# Fitting a minibinder to the strands of a DUF2283 protein

The surface this binder covers is a run of beta strands and their connecting loops on a DUF2283 domain-containing protein from Bacillales. It mixes aromatic and aliphatic side chains with many acidic ones. The 93-residue minibinder meets it with strands, loops and part of a helix. Every structure and binding effect described here comes from computation, with nothing measured in a laboratory.

Target sequence: MYVQKENEKINYDKEHDVLYIFIGPPRMAYEDEVSPGIFLRKDDDTDEVIGAIIMGYRKIDIDHLINVIPFQIDFKRINEQFIN

Starting binder: KKKVRPALEEIGDYRIELPRSNWDPNTYYLKVIIDPDELKYIPFEKNEVDYAIEELKKVIKESGEDLEKFDFEKIKERIKEIIKKIEEEEEKQ

The predicted pose of the binder on its target:
Amino acid sequence: MYVQKENEKINYDKEHDVLYIFIGPPRMAYEDEVSPGIFLRKDDDTDEVIGAIIMGYRKIDIDHLINVIPFQIDFKRINEQFIN
Amino acid sequence: KKKVRPALEEIGDYRIELPRSNWDPNTYYLKVIIDPDELKYIPFEKNEVDYAIEELKKVIKESGEDLEKFDFEKIKERIKEIIKKIEEEEEKQ
Repeated sequence: MYVQKENEKINYDKEHDVLYIFIGPPRMAYEDEVSPGIFLRKDDDTDEVIGAIIMGYRKIDIDHLINVIPFQIDFKRINEQFIN
Repeated sequence: KKKVRPALEEIGDYRIELPRSNWDPNTYYLKVIIDPDELKYIPFEKNEVDYAIEELKKVIKESGEDLEKFDFEKIKERIKEIIKKIEEEEEKQ
């Protein structure tokens, strides 16, 4: 099973320009703001990074996102799907 | 597995938390949790609580829930109280 690609759930709030990334099964998480408006979702029990919340997504350079987000995500594909 | 965070409010399946920005001490977020993978963040500044409440109403309505289940005046006063407490703690430091 190709778990890495199929474990991701992406939600884009177009009205407020917020991208939500959820990795793996649904888990409660706390946030770790690693850059202004960019949050890592961390598992409440294990501190494992299980997603991200990106405010102002359209205004943020992809290279910056790649630098601060410690998991692989295809932002170009996300842009094609939700932004055009 | 006993990591428990205080909630601003819990109503039905909804949990509301109030995290604060690490980068701007005037910025707060209403974190609205309907499910571990269904949540919304509403950014607001400490003087914009009325705006935050209006956005909260939109989030609840969009999720299909009845606004009458929520006491928005109580939530609003709880937010103001928490922010005031945080500011008082900062003055002591």

Each variant is built on, and compared with, the best design so far, which we call the working design.

## The contact strand and its surroundings

Think of the binder substitutions L39->Y and E62->Y, made together, as a large predicted downgrade to binding. L39 rests against the target's Y20 and F22, whereas tyrosine only grazes target Y20, E31 and R41. On the helix, Y62 removes a negative charge near target E15 but finds no lasting partner. A poor fit for the bulkier ring at 39 is plausible, though the pair cannot separate the two effects.

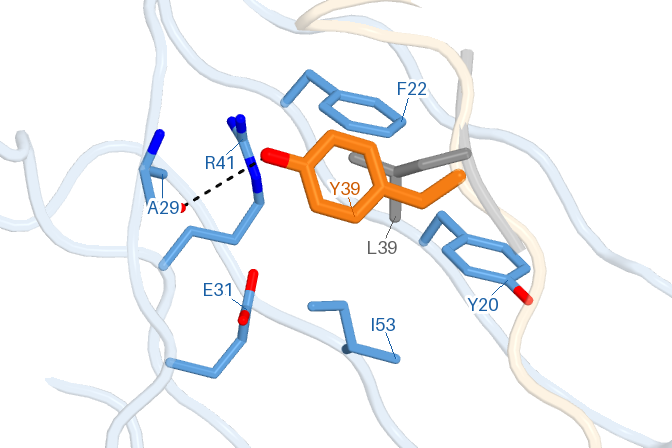
L39->Y beside target Y20, F22, E31 and R41, with the old side chain gray, the new one orange and target residues blue. Each close-up shows one of several predicted models, with close polar atoms joined by dashes; the description keeps to bonds found in a majority of the models.

Put simply, E62->D is predicted to leave the binder sticking about as tightly as before. The shorter acid no longer sits close to target E15, and binder D37 picks up contact with target K9. Easing that like-charge pairing seems to be worth little, and the working design stays as it is.

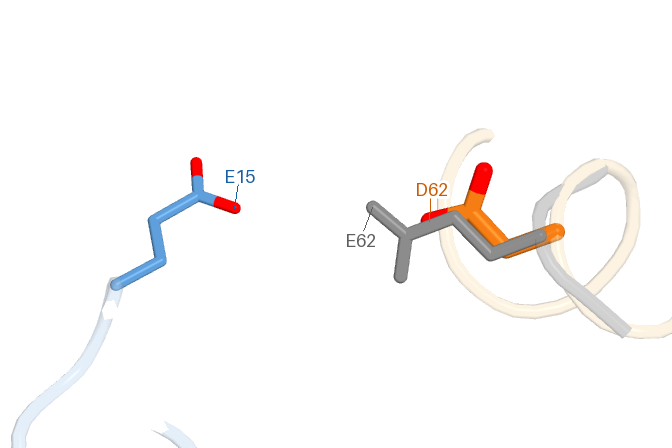
E62->D shown with target E15.

Relative to the working design, P36->D greatly weakens the predicted association. The binder's proline sits in a loop, nestling against target P26, R27 and M28 while its backbone hydrogen-bonds to target R41. Aspartate keeps only a brush with P26, and neighboring binder D37 loses target F22. Proline probably supplies both a nonpolar surface and a fixed backbone turn, which a flexible, charged residue cannot replace.

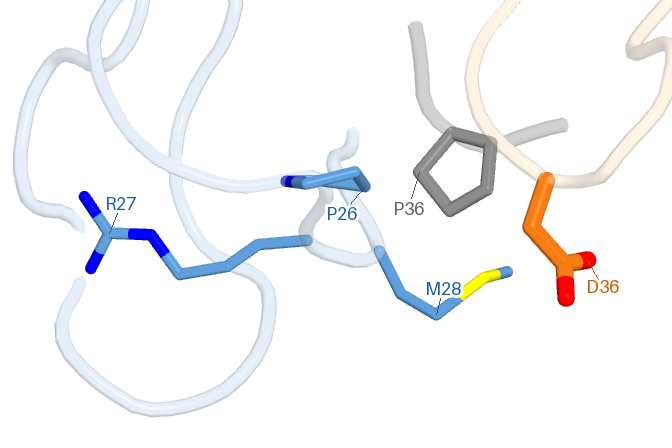
P36->D shown with target P26, R27 and M28.

For the modelled complex, R15->Q is an affinity-reducing change. Both side chains, on the binder's second strand, make only glancing contact with target M28. Elsewhere, binder L39 loses touch with target Y20, but the local contacts do not explain the decline.

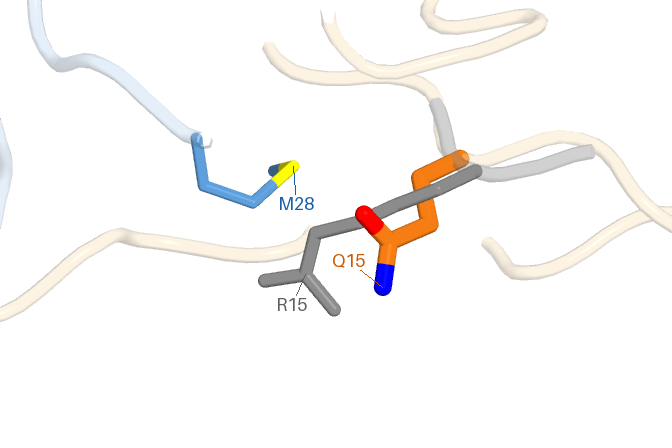
R15->Q shown with target M28.

## The strands facing target F39, M55 and Y20

The predicted effect of Y29->W with I33->V on binding is strongly negative. Both lie on the binder's third strand. Tryptophan still covers target F39 and M55, as tyrosine does, but the shorter valine loses isoleucine's contact with target M28. Binder K3 and N22 also give up polar contacts, so the changed sizes may shift how the binder sits. Either substitution could be responsible.

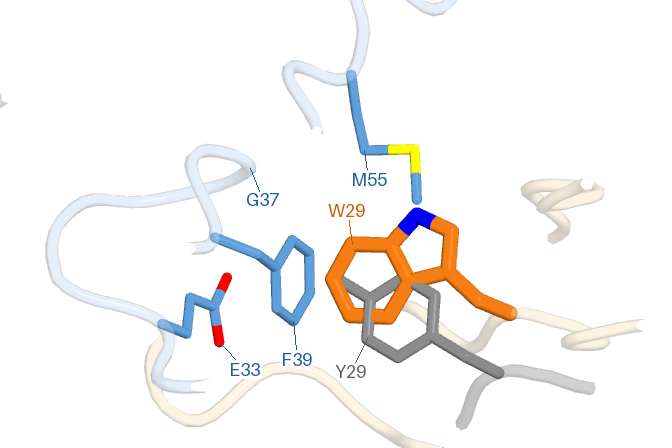
Y29->W shown with target E33, G37, F39 and M55.

What Y29->F and K40->E together do to predicted binding is weaken it. Phenylalanine preserves the contacts with target F39 and M55. On the binder's fourth strand, however, the salt bridge from K40 to target D13 gives way to two negative charges side by side. That reversal is the more obvious suspect, although the missing tyrosine hydroxyl may also matter.

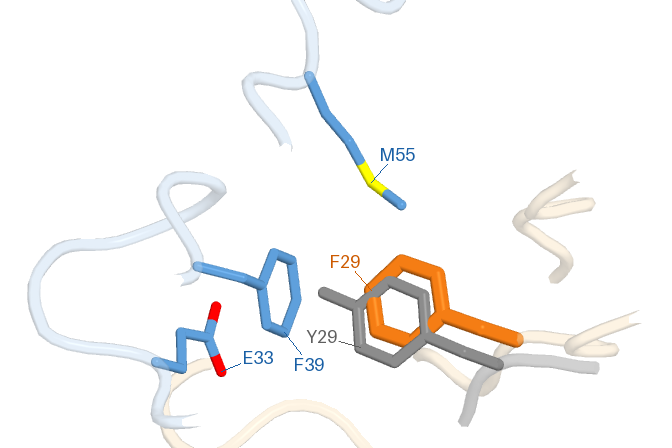
Y29->F shown with target E33, F39 and M55.

Think of K40->R with E55->I as a downgrade to predicted binding. Arginine keeps the salt bridge to target D13 and adds contact with target Y20, while isoleucine cannot make the hydrogen bond that binder E55 offers target H16. Binder K58 gains a salt bridge to target E15, but binder K3 loses target Y30 and D47. Keeping the positive charge at 40 is not enough to protect this pair.

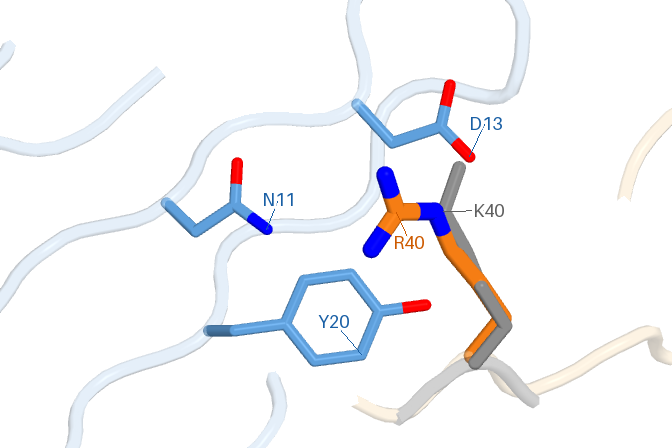
K40->R shown with target N11, D13 and Y20.

Put simply, Y41->R with E55->L is expected to make the binder stick far less tightly. This variant yields no reliable bound arrangement, so its contacts cannot be read. In the working design, binder Y41 hydrogen-bonds to target Y20 through its backbone and to target E31, and lies against target E31, I53 and M55. A charge beside those last two greasy residues may be costly, but leucine at 55 also removes the group that bonds to target H16.

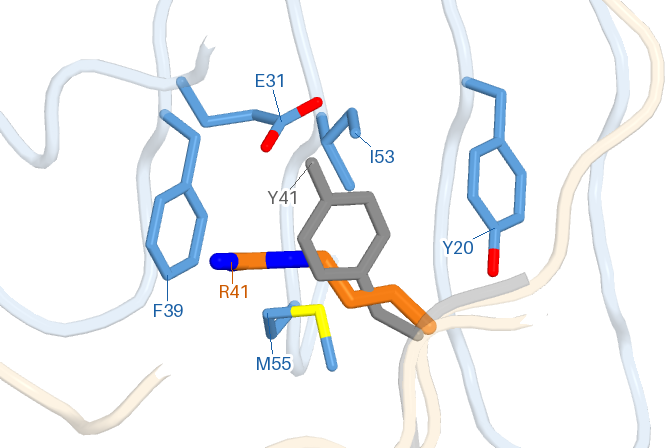
Y41->R shown with target Y20, E31, F39, I53 and M55.

Relative to the working design, K2->Y with L39->P sharply weakens the modelled association. Binder position 2 merely swaps a faint contact with target D45 for one with target Y30. Proline at 39 keeps target F22 but loses Y20, and binder P36 slips off target P26. Binder E38 gains a salt bridge to target K9 without rescuing the pair. Proline lacks a backbone NH and often distorts strands, which makes it the likelier cause.

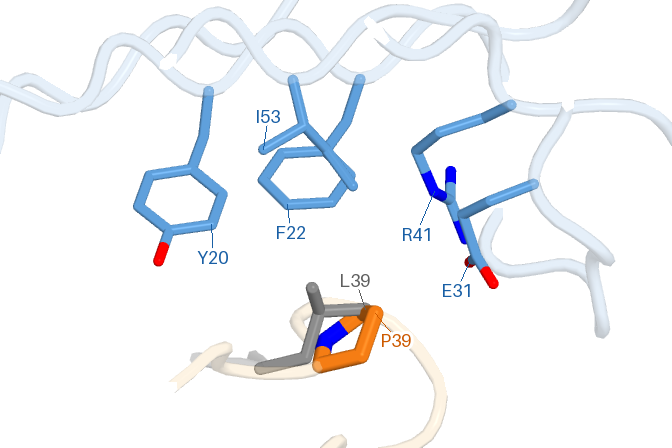
L39->P shown with target Y20, F22, E31, R41 and I53.

## The binder's loops and amino terminus

For the complex as computed, K1->V with D37->W is a strongly affinity-reducing change. Unlike the unattached K1, valine makes backbone hydrogen bonds to target Y30 and D47. Tryptophan extends D37's contact with target F22 and P26 to include K9, G24 and P25. Yet binder P36 loses target R27 and M28, so the large ring may win its contacts by displacing its neighbor. A broader footprint need not mean a better fit.

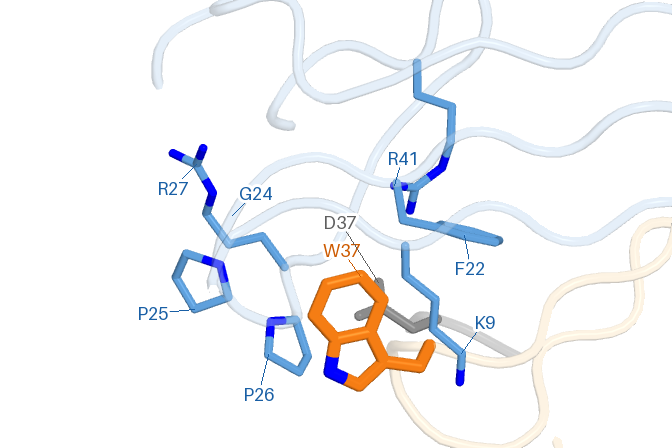
D37->W shown with target K9, F22, G24, P25 and P26.

The effect of P36->N with K58->R on computed binding is markedly negative. Asparagine retains none of proline's steady contacts with target P26, R27, M28 and R41, and binder D37 and L39 lose target F22 and Y20, respectively. Neither residue at 58 holds the target here. The resemblance to P36->D suggests that losing proline is the problem, even when its replacement is uncharged.

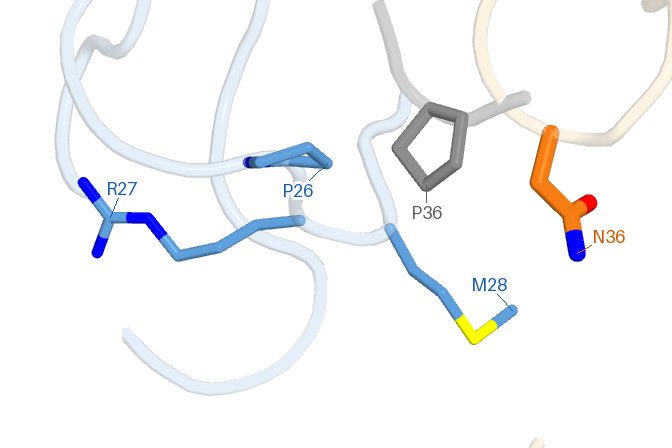
P36->N shown with target P26, R27 and M28.

What S21->K does to binding, by prediction, is weaken it. The binder's serine hydrogen-bonds to target E33. Lysine might seem a natural partner for that acid, but it settles on nothing, and binder N22 loses a backbone hydrogen bond to E33 as W23 gains one. This loop appears to need a short, well-placed donor more than an opposite charge.

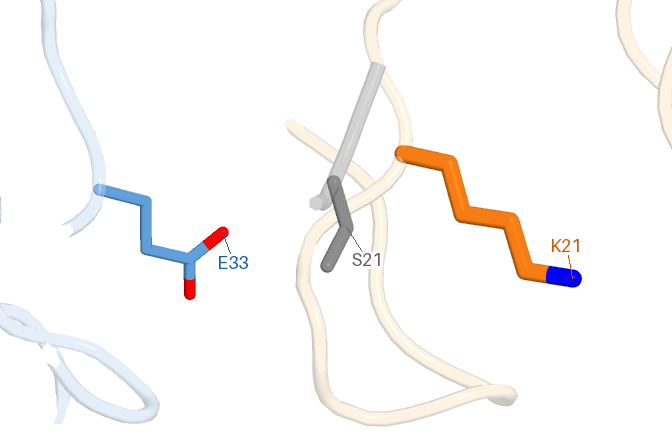
S21->K shown with target E33.

Think of K1->F with R5->K as a major downgrade to modelled binding. Binder position 1 stays free of the target with either residue. At 5, arginine's salt bridge to target D44 disappears, and lysine only skims target E31. Arginine's reach and broad charged tip may be needed here, though an exposed phenylalanine could contribute to the loss.

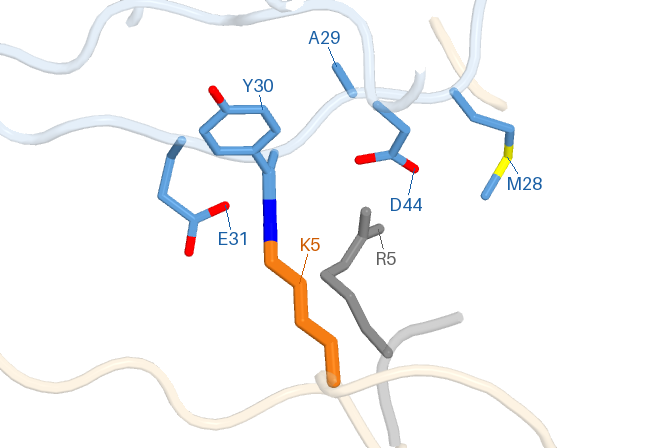
R5->K shown with target Y30, E31 and D44.

Put simply, K1->R leaves the binder's predicted grip about where it was. Arginine hydrogen-bonds to the backbone of target D44 and D45, leans on D45 and forms a salt bridge with target D47. Meanwhile binder K3 loses its own bridge to D47, so this may be largely a handover between neighbors. The substitution is not kept.

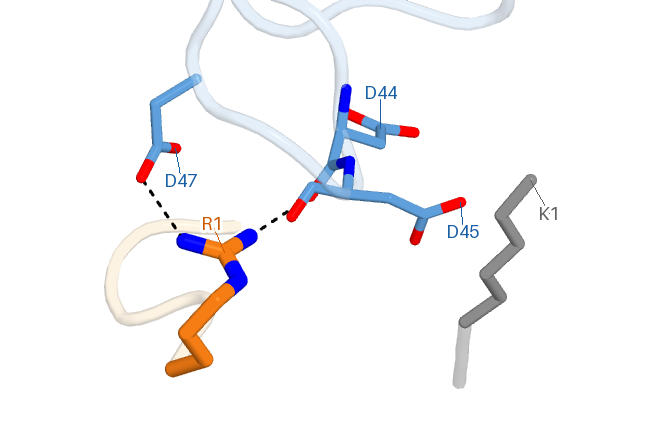
K1->R shown with target D44, D45 and D47, with the old binder laid onto the new pose.

Relative to the working design, K3->M weakens the computed association. The binder's lysine lies along target Y30 and pairs with target D47, and methionine does neither. Binder K2 takes over the Y30 contact, but no replacement bond to D47 appears, and binder L39 loses target Y20. The tail probably benefits from a polar attachment to this acidic loop.

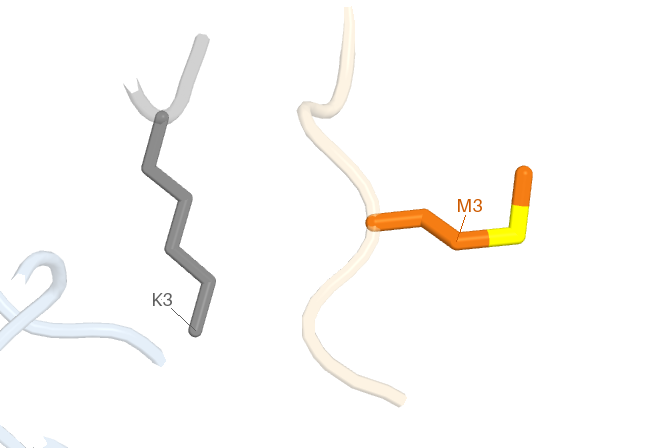
K3->M with the old binder laid onto the new pose and no target residue near enough to draw.

## The contact strand and the tail

For the binder in complex with the target, Y41->L is predicted to be an affinity-enhancing change. Leucine gives up tyrosine's hydrogen bond and packing with target E31, keeps the backbone bond to target Y20, and touches target F39 as well as I53 and M55. New contacts also join binder Y29 to target E33, binder D37 to target K9, and binder K40 to target Y20. A compact hydrophobic side chain seems to suit this greasy patch and let its neighbors settle. This variant becomes the working design.

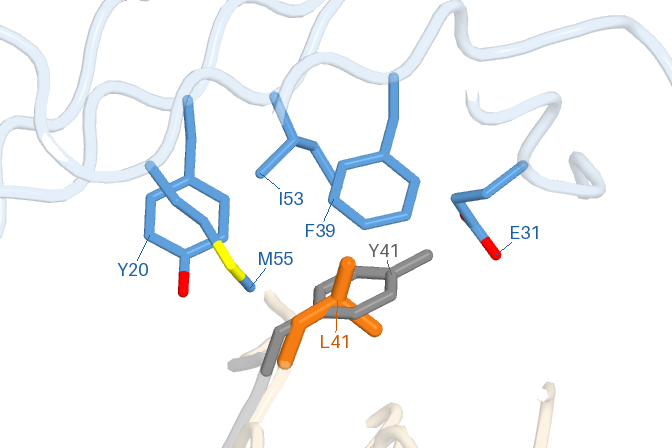
Y41->L shown with target Y20, E31, F39, I53 and M55.

The expected effect of K1->G with L8->V on binding is positive. Glycine makes a backbone hydrogen bond to target D47, which lysine at 1 does not, while binder K3 loses its salt bridge there. Binder K40 also fits more closely against target D13. Position 8, on the binder's first strand, has no consistent target contact before or after, so any contribution would be indirect. Neither substitution can take the credit alone, and both join L41 in the working design.

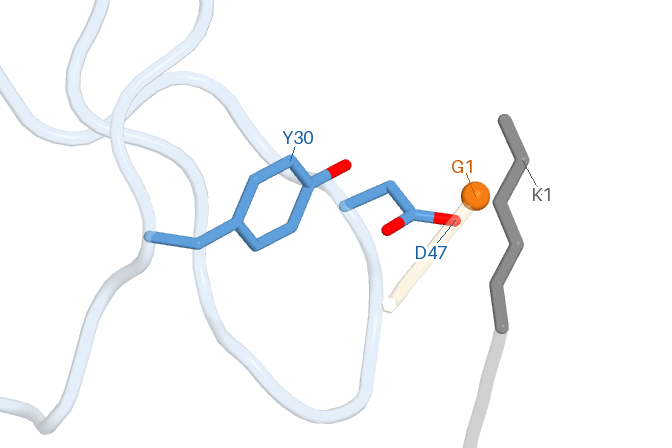
K1->G shown with target Y30 and D47.

What L39->V and K58->D do to predicted binding is leave it roughly as is. Valine holds target F22 but lets go of Y20. Aspartate drops the salt bridge that binder K58 now makes with target E15, and binder K2 gains a backbone hydrogen bond to target D44. Neither lost contact looks essential here, which suggests that the earlier variants at 39 suffer from more than a weakened hold on Y20. The pair is not carried forward.

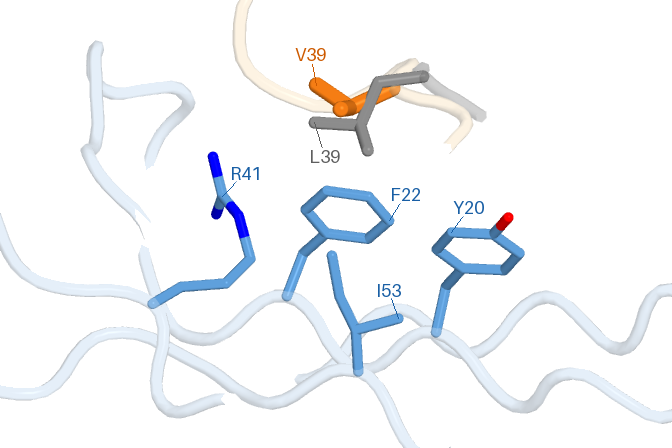
L39->V shown with target Y20, F22, R41 and I53.

Think of V4->P as a neutral substitution for predicted binding. Neither residue in the binder's tail engages the target in a lasting way, and any stiffening from proline brings no evident benefit. The working design keeps valine.

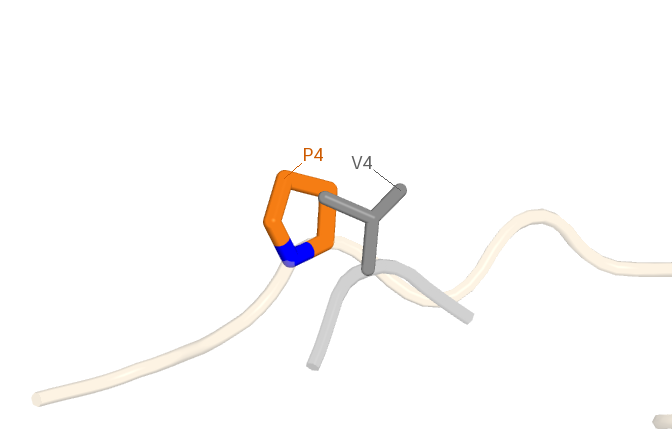
V4->P, with no target residue near enough to draw.

## What this surface asks of a binder

The best design overall carries K1->G, L8->V and Y41->L, and is predicted to bind far better than the starting binder, with a confidently modelled interface.

Final binder: GKKVRPAVEEIGDYRIELPRSNWDPNTYYLKVIIDPDELKLIPFEKNEVDYAIEELKKVIKESGEDLEKFDFEKIKERIKEIIKKIEEEEEKQ

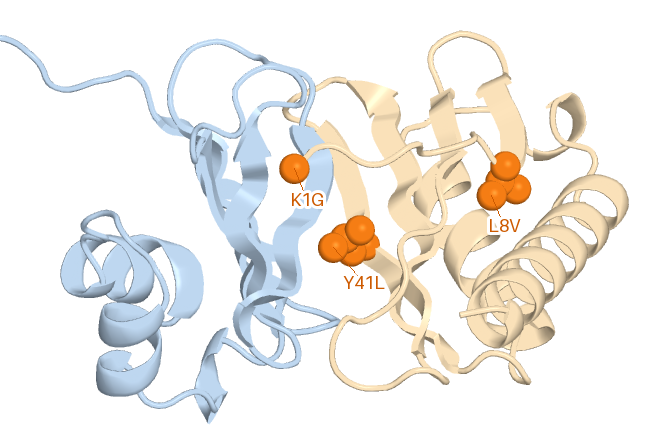
The final complex, with the target pale blue, the binder pale orange and side chains that differ from the start as orange spheres.

The predictions favor a well-fitted hydrophobic center. Binder position 41 does best with leucine against target F39, I53 and M55, its backbone bonded to target Y20. Binder Y29 and P43 help cover that patch. Position 39 suits a modest aliphatic residue beside target F22, either leucine or apparently valine. Proline at 36, against target P26, R27 and M28, is among the clearest preferences.

Around that center, they favor precisely placed polar groups: binder S21, N22 and W23 bonding to target E33, R5 pairing with target D44, K40 with target D13, and D37 with target K9. Binder E55 bonds to target H16, and the tail appears to want a link to target D47, which K3 or the backbone of G1 can supply. Support for R5, D37, K40 and E55 is less direct, since each is only ever changed alongside another residue.

The predictions argue against aspartate or asparagine at binder position 36, lysine at 21, methionine at 3 and glutamine at 15. Paired variants also counsel caution with bulky rings at 37 or 39, proline at 39, an acid at 40 and arginine at 41. Extra contacts alone are no assurance of better predicted binding, so check what each substitution does to its neighbors.